Designing a minibinder for a Bacillota ABC transporter

The target is an ABC transporter from Bacillota, possibly a single domain of it: MDLEISKGDIVGLLGPNGAGKTTLIKCLCGLIAQDEGDIFIDKIRLEEKNLREHLKNIGAVLEGARNLYWNLTVLDNAYYLGALKGKDKKYIDEFIEKYRDSFGLSELLDRKINSLSLGQKQKVAIIISLIHRPKIIILDEPSNGLDIDSKTDLISILKDIKEEFNSTMLITSHDVDFIRRVVDKFIIINKGKKQDQFENDNLNVEDIEKIYKGFVN

The starting binder is: RLFLSLEAEEFYSEEDEEEFQDFISEKLKKFVDEGMSSDEFARAILEKALKSGLFKDAYFDVSEV

Predicted structure:
């Protein structure tokens, strides 16, 4: 699979279940070796020799916020992930203080993850993934299971993150209406291969579905 | 500085996951309240993860910055 991601872009991956989206995420996170093709991030080929430097620059949010520890509080999870990424308490405190009001975290910090709504869990997971200031943020089905209001809130948060952190984002989704409202570009994946890549020039759902159906039938 | 990545981990049971979370909570008190460094914290987490037998499937990546 040949994939190229430009710095600062929000890129949407579309495809049916089993199309290879999860496998691509695992390759990008260094969990499995890519079988064929090349992955380029900001014109740098991802390979074994540069994988560790790559991993330091990744923030990954798994579906259903399962990369968080649900019996721990939001703040506990922030300290945990920040410390594992080499950040001391002072740094983490300063990050939280800077962003707690703008991202609506202040009332959530002392709550256990398992007490949050799914939309709140997703918001928390995303913000915590930013503590080490990754260059690349990977979101696996971030809108799945969310109602309309939570999806709208998530879209707003992702746009704010792009502006504040200047991070490159890769979002997997099968929710065309959600992803069209967030991304700069689309990549269609089917049967483990990139089928098309196109710009999001104010495309509506019907436009995207026509293109999608042409590749995935 | 240690940079630890524990992605895509699975525990053998909910009890094992709870044990790991309790261990994290204990070490977080030291990190937050008692001046444990991020390096000491990450090493303690890594040691627990490697020696405990709690994970059915796990991947650890350790880097120095």
């Amino acid at each position: 699979m040949d994939l190229e991601i430009s710095k600062g872009d929000i890129v949407g991956l579309l495809g049916p279940n089993g199309a290879g989206k999860t496998t691509l995420i695992k390759c990008l996170c260094g969990l499995i070796a890519q079988d064929e093709g090349d992955i380029f991030i900001d014109k740098i080929r991802l390979e074994e020799k540069n994988l560790r430097e790559h991993l330091k620059n990744i923030g990954a949010v798994l579906e259903g916020a399962r990369n968080l520890y649900w019996n721990l509080t939001v703040l506990d999870n922030a300290y945990y992930l920040g410390a594992l990424k080499g950040k001391d308490k002072k740094y983490i405190d300063e990050f939280i203080e800077k962003y707690r009001d703008s991202f609506g975290l202040s009332e959530l910090l002392d709550r256990k993850i398992n007490s949050l709504s799914l939309g709140q869990k997703q918001k928390v997971a995303i913000i915590i993934s930013l503590i080490h200031r990754p260059k690349i943020i990977i979101l696996d089905e971030p809108s799945n299971g969310l109602d309309i209001d939570s999806k709208t809130d998530l879209i707003s948060i992702l746009k704010d993150i792009k502006e504040e952190f200047n991070s490159t984002m890769l979002i997997t989704s099968h929710d065309v209406d959600f992803i069209r409202r967030v991304v700069d570009k689309f990549i269609i994946i089917n049967k483990g291969k990139k089928q098309d890549q196109f710009e999001n020039d104010n495309l509506n759902v019907e436009d995207i579905e026509k293109i999608y159906k042409g590749f995935v039938n | 500085r240690l940079f630890l990545s524990l992605e895509a981990e699975e525990f053998y049971s909910e009890e094992d996951e709870e044990e790991f979370q309790d261990f994290i909570s204990e070490k977080l008190k030291k990190f937050v309240d008692e001046g444990m460094s991020s390096d000491e914290f990450a090493r303690a987490i890594l040691e627990k993860a490697l020696k405990s037998g709690l994970f059915k499937d796990a991947y650890f990546d350790v880097s120095e910055v």

All structures and binding outcomes here come from computation; none has been measured.

We begin with F3V, E7R and F20N. The binder's F3 lies against the target's K56 and K85, E7 grazes K85, and F20 meets target Y69. This design scores far below the start. It has no reliable pose to inspect, though shrinking two aromatic contacts may be costly.

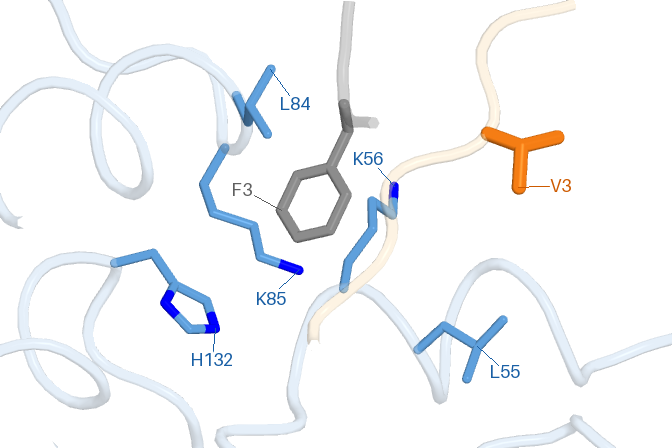
F3V overlaid on the earlier pose near target K56 and K85, with old side chains gray, new ones orange and target residues blue. Throughout, dashed lines are the polar contacts of just the one model drawn; the text goes by what most predictions agree on, which may be fewer bonds.

Next come F3Q, A8S and Q21E. A8 touches target L31, and Q21, on the first helix, hydrogen-bonds to the target's N71 backbone. Predicted affinity falls sharply. E21 still bonds to N71, but the binder shifts and its L4 loses a backbone hydrogen bond to target L84, perhaps loosening the first strand.

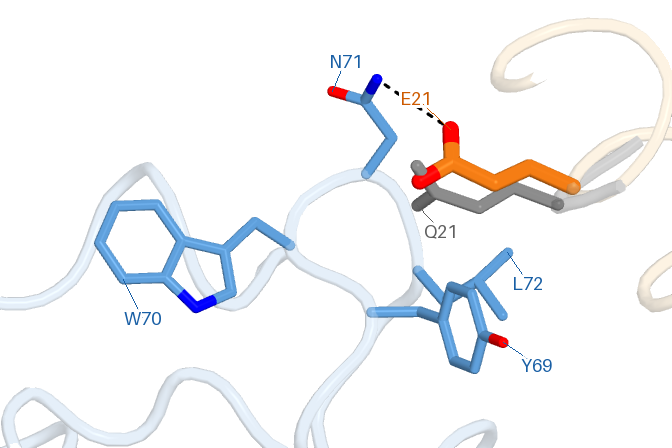
Q21E beside target Y69, W70, N71 and L72.

Now take F3S, L4I and S38D. L4 provides that backbone bond, and S38, on the second helix, sits against target A83 and G86. The design scores far below the start, with no dependable pose. Aspartate may suit this uncharged spot poorly, but we cannot separate the mutations.

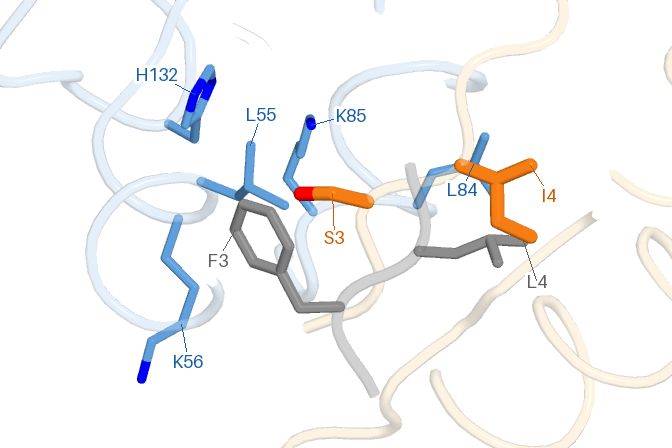
F3S and L4I overlaid on the earlier pose near target K56, L84 and K85.

F3E replaces the ring beside the target lysines, while I45M changes a residue touching target Y80 and L84. Predicted affinity is about unchanged, so the start remains the running best. E3 still reaches K85 and M45 keeps both partners, suggesting some tolerance at each position.

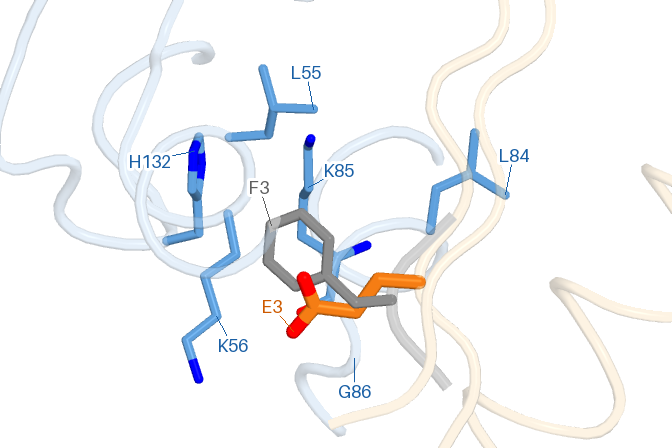
F3E near target K56, L84 and K85.

F3M changes the same ring, alongside S63L at a second-strand serine that brushes target R52. The pair is predicted to impair binding. The binder moves, M3 leaves the lysines, and both the L84 backbone bond and the salt bridge from binder D61 to R52 disappear. Those losses plausibly explain the drop.

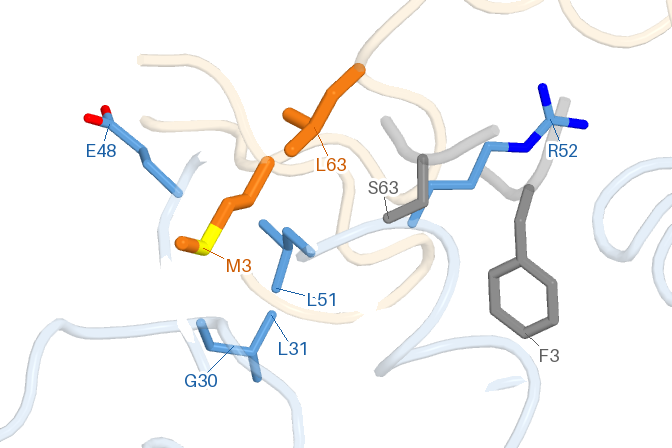
F3M and S63L, with the earlier binder overlaid, near target L31 and R52.

Consider L4P, A8L and L28M. L4 and A8 meet target L84 and L31 respectively, and L28 rests on target D76, Y79 and Y80. Predicted affinity drops steeply. M28 keeps its partners and L8 gains some, but the pose shifts and the L84 bond is gone. Proline, lacking a backbone NH, is a likely culprit.

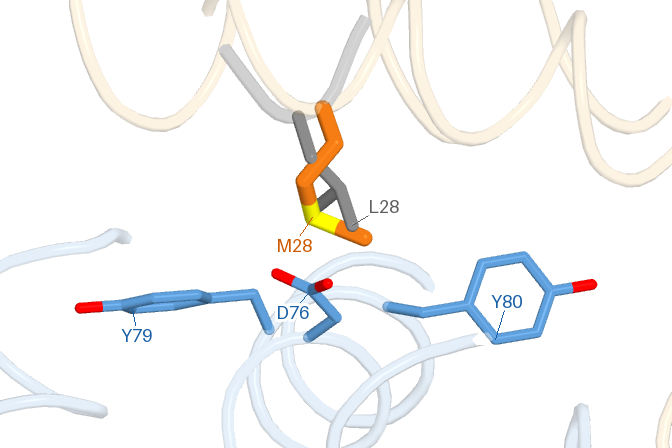
L28M against target D76, Y79 and Y80.

L4Y, Q21T and Y59L alter the residues that meet target L84, N71 and L31, respectively. This design scores below the running best. Y4 moves to target L55 and K85, T21 meets L72, and the second strand loses its bonds to R52. Tyrosine may be too bulky, and threonine too short, to keep the original backbone bonds.

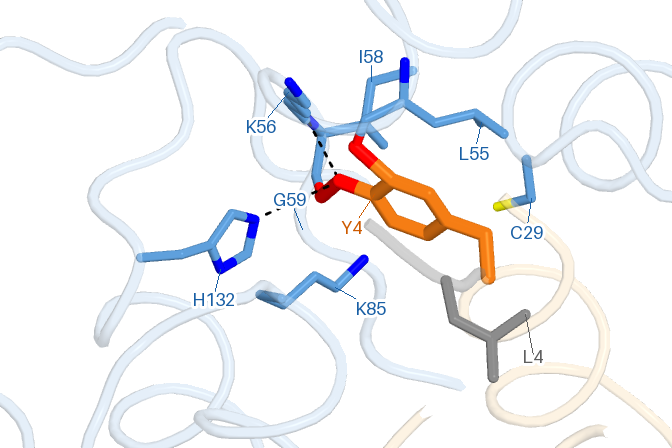
L4Y, with the earlier binder overlaid, near target L55 and K85.

We turn to S5H, E18L and E47D. S5 only skims target K85, E18 skims N71, and E47 has no lasting contact. Predicted affinity rises, and this becomes the running best. H5 hydrogen-bonds to the target's C29 backbone and touches L55. L18 settles against target W70 and N71, and binder E14 and E17 also engage W70. Histidine's reach and leucine's fit to an aromatic surface could both contribute.

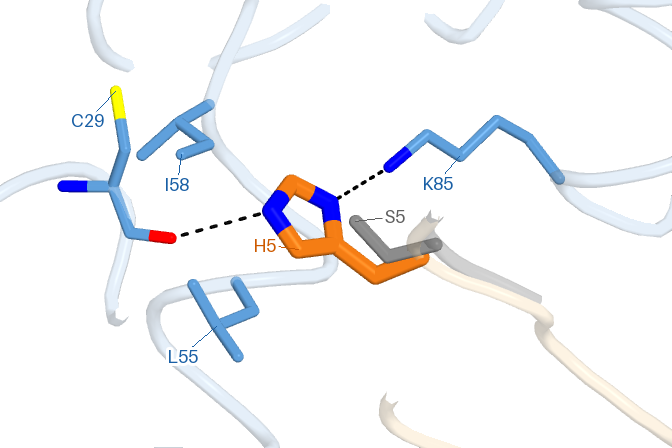
S5H among target C29, L55, I58 and K85.

On that background come F3M, again at the target lysines, and A42I, where alanine scarcely reaches target L84. They are predicted to improve binding, so all five mutations carry forward. M3 now keeps both lysines, and I42 contacts target A83 and L84, though binder I45 gives up L84. Isoleucine probably fills this nonpolar patch better than alanine. F3M also appeared in a weaker-scoring design, so its own contribution is uncertain.

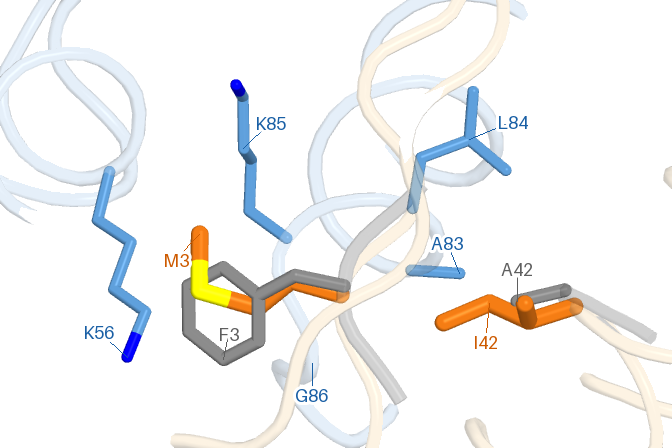
F3M and A42I near target K56, A83, L84 and K85.

Next are A49I, Y59E and E64N. A49 makes no steady contact, Y59 covers target G30 and L31, and E64's backbone bonds to target K56. The design scores far below the running best. E59 hardly reaches L31, the binder shifts, and M3 and N64 both lose K56. A carboxylate is probably poor cover for a leucine.

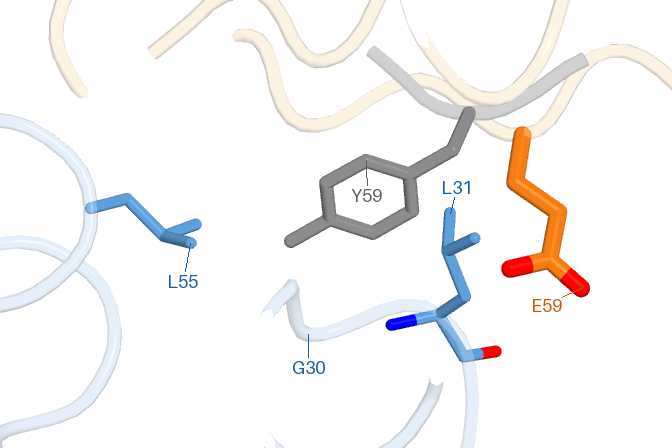
Y59E near target G30, L31 and L55.

L2I changes a residue lightly touching target L84, K85 and G86, and E7A one that now leans on target L31. Predicted affinity falls a long way. I2 loses its light contacts, while A7 retains L31. The contacts do not explain so large a drop.

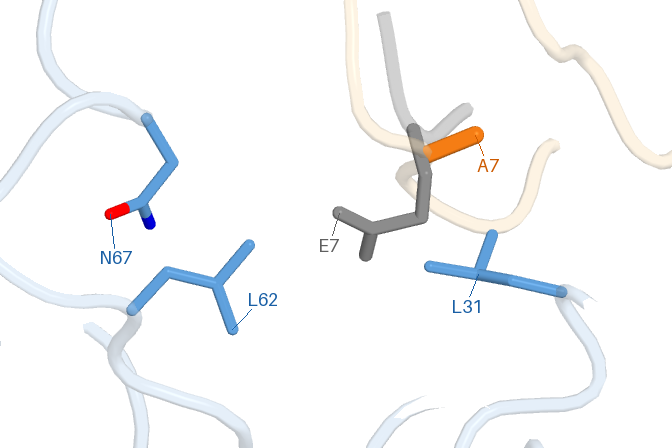
E7A near target L31, L62 and N67.

With D61Q and E64N, we change the salt bridge partner of target R52 and the residue bonded to K56. The score is level with the running best, which stays. Q61 touches target L55, and N64 keeps the K56 bond, which uses the binder's backbone. The salt bridge appears dispensable here.

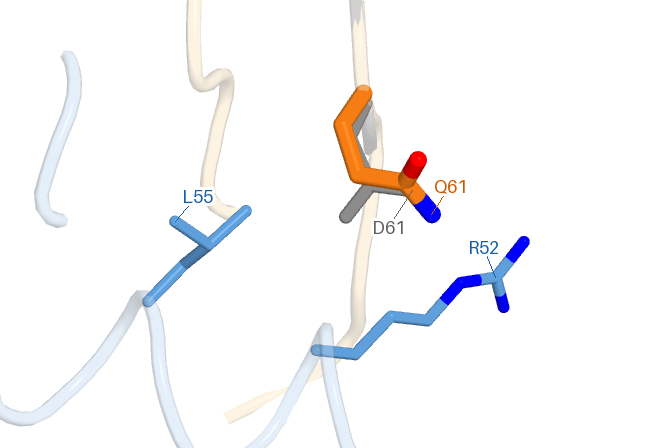
D61Q beside target R52 and L55.

Then come E9P, F41L and E64K. E9 grazes target R66, F41 lies against target Y80, A83 and L84, and E64 bonds to K56. These are predicted to impair binding severely. The pose changes, L41 keeps only a faint touch on A83, and K64 moves to R52. Leucine may underfill the ring's space, although proline could also distort the strand.

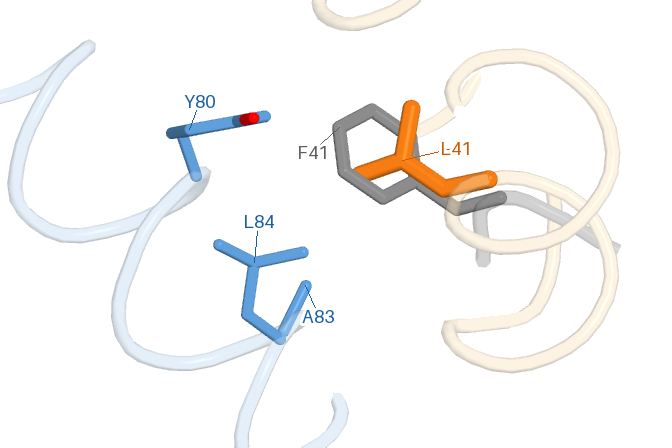
F41L by target Y80, A83 and L84.

S25L enlarges a serine that brushes target L72, and E64N again alters the K56 partner. This design scores far below the running best. L25 contacts L72, but the binder shifts and both M3 and N64 leave K56. Since E64N was tolerated alongside D61Q, crowding by leucine is the likelier cause.

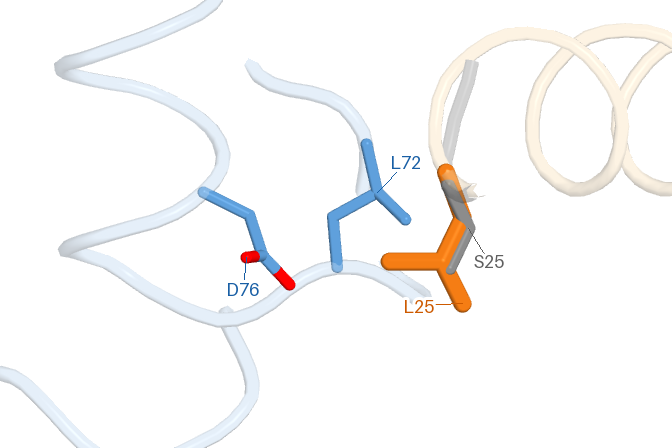
S25L near target L72 and D76.

Now we try E9D, I45Y and E64A, whose original residues meet target R66, Y80 and K56, respectively. Predicted affinity falls heavily. Y45 touches Y80 and L84, but the binder moves, D9 loses contact, A64 bonds to R52, and L4's backbone bond is lost. Tyrosine may be too large where flexible methionine fitted.

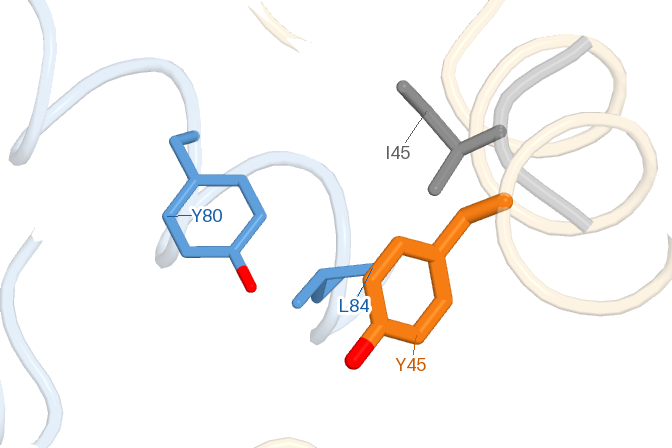
I45Y against target Y80 and L84.

The overall best carries F3M, S5H, E18L, A42I and E47D, and scores far above the start, with a confidently predicted interface: RLMLHLEAEEFYSEEDELEFQDFISEKLKKFVDEGMSSDEFIRAILDKALKSGLFKDAYFDVSEV

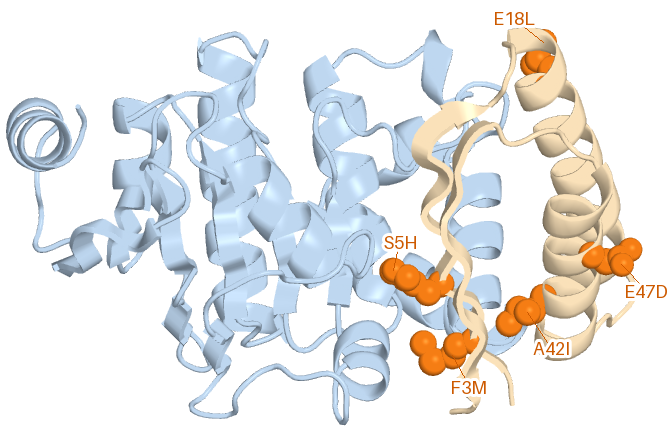
The final complex, with the target pale blue, the binder pale orange and the changed side chains as orange spheres.

So what do the predictions favor? They favor hydrophobic cover for the target's Y69, L72, Y79, Y80, A83 and L84, supplied by the binder's F11, F20, I24, L28, F31, V32, F41, I42 and I45. They also favor leucine at binder position 18 against target W70, and an aromatic ring at 59 over target L31. Around these sit hydrogen bonds to the target's backbone: binder L4 to L84, H5 to C29, and Q21 to N71.

Binder positions 3, 61 and 64 allow some variety. The predictions argue against replacing L4, shrinking F20, F41 or Y59, introducing proline into the first strand, or adding much bulk at 25 or 45. Because the mutations came in groups, each of these preferences is an inference.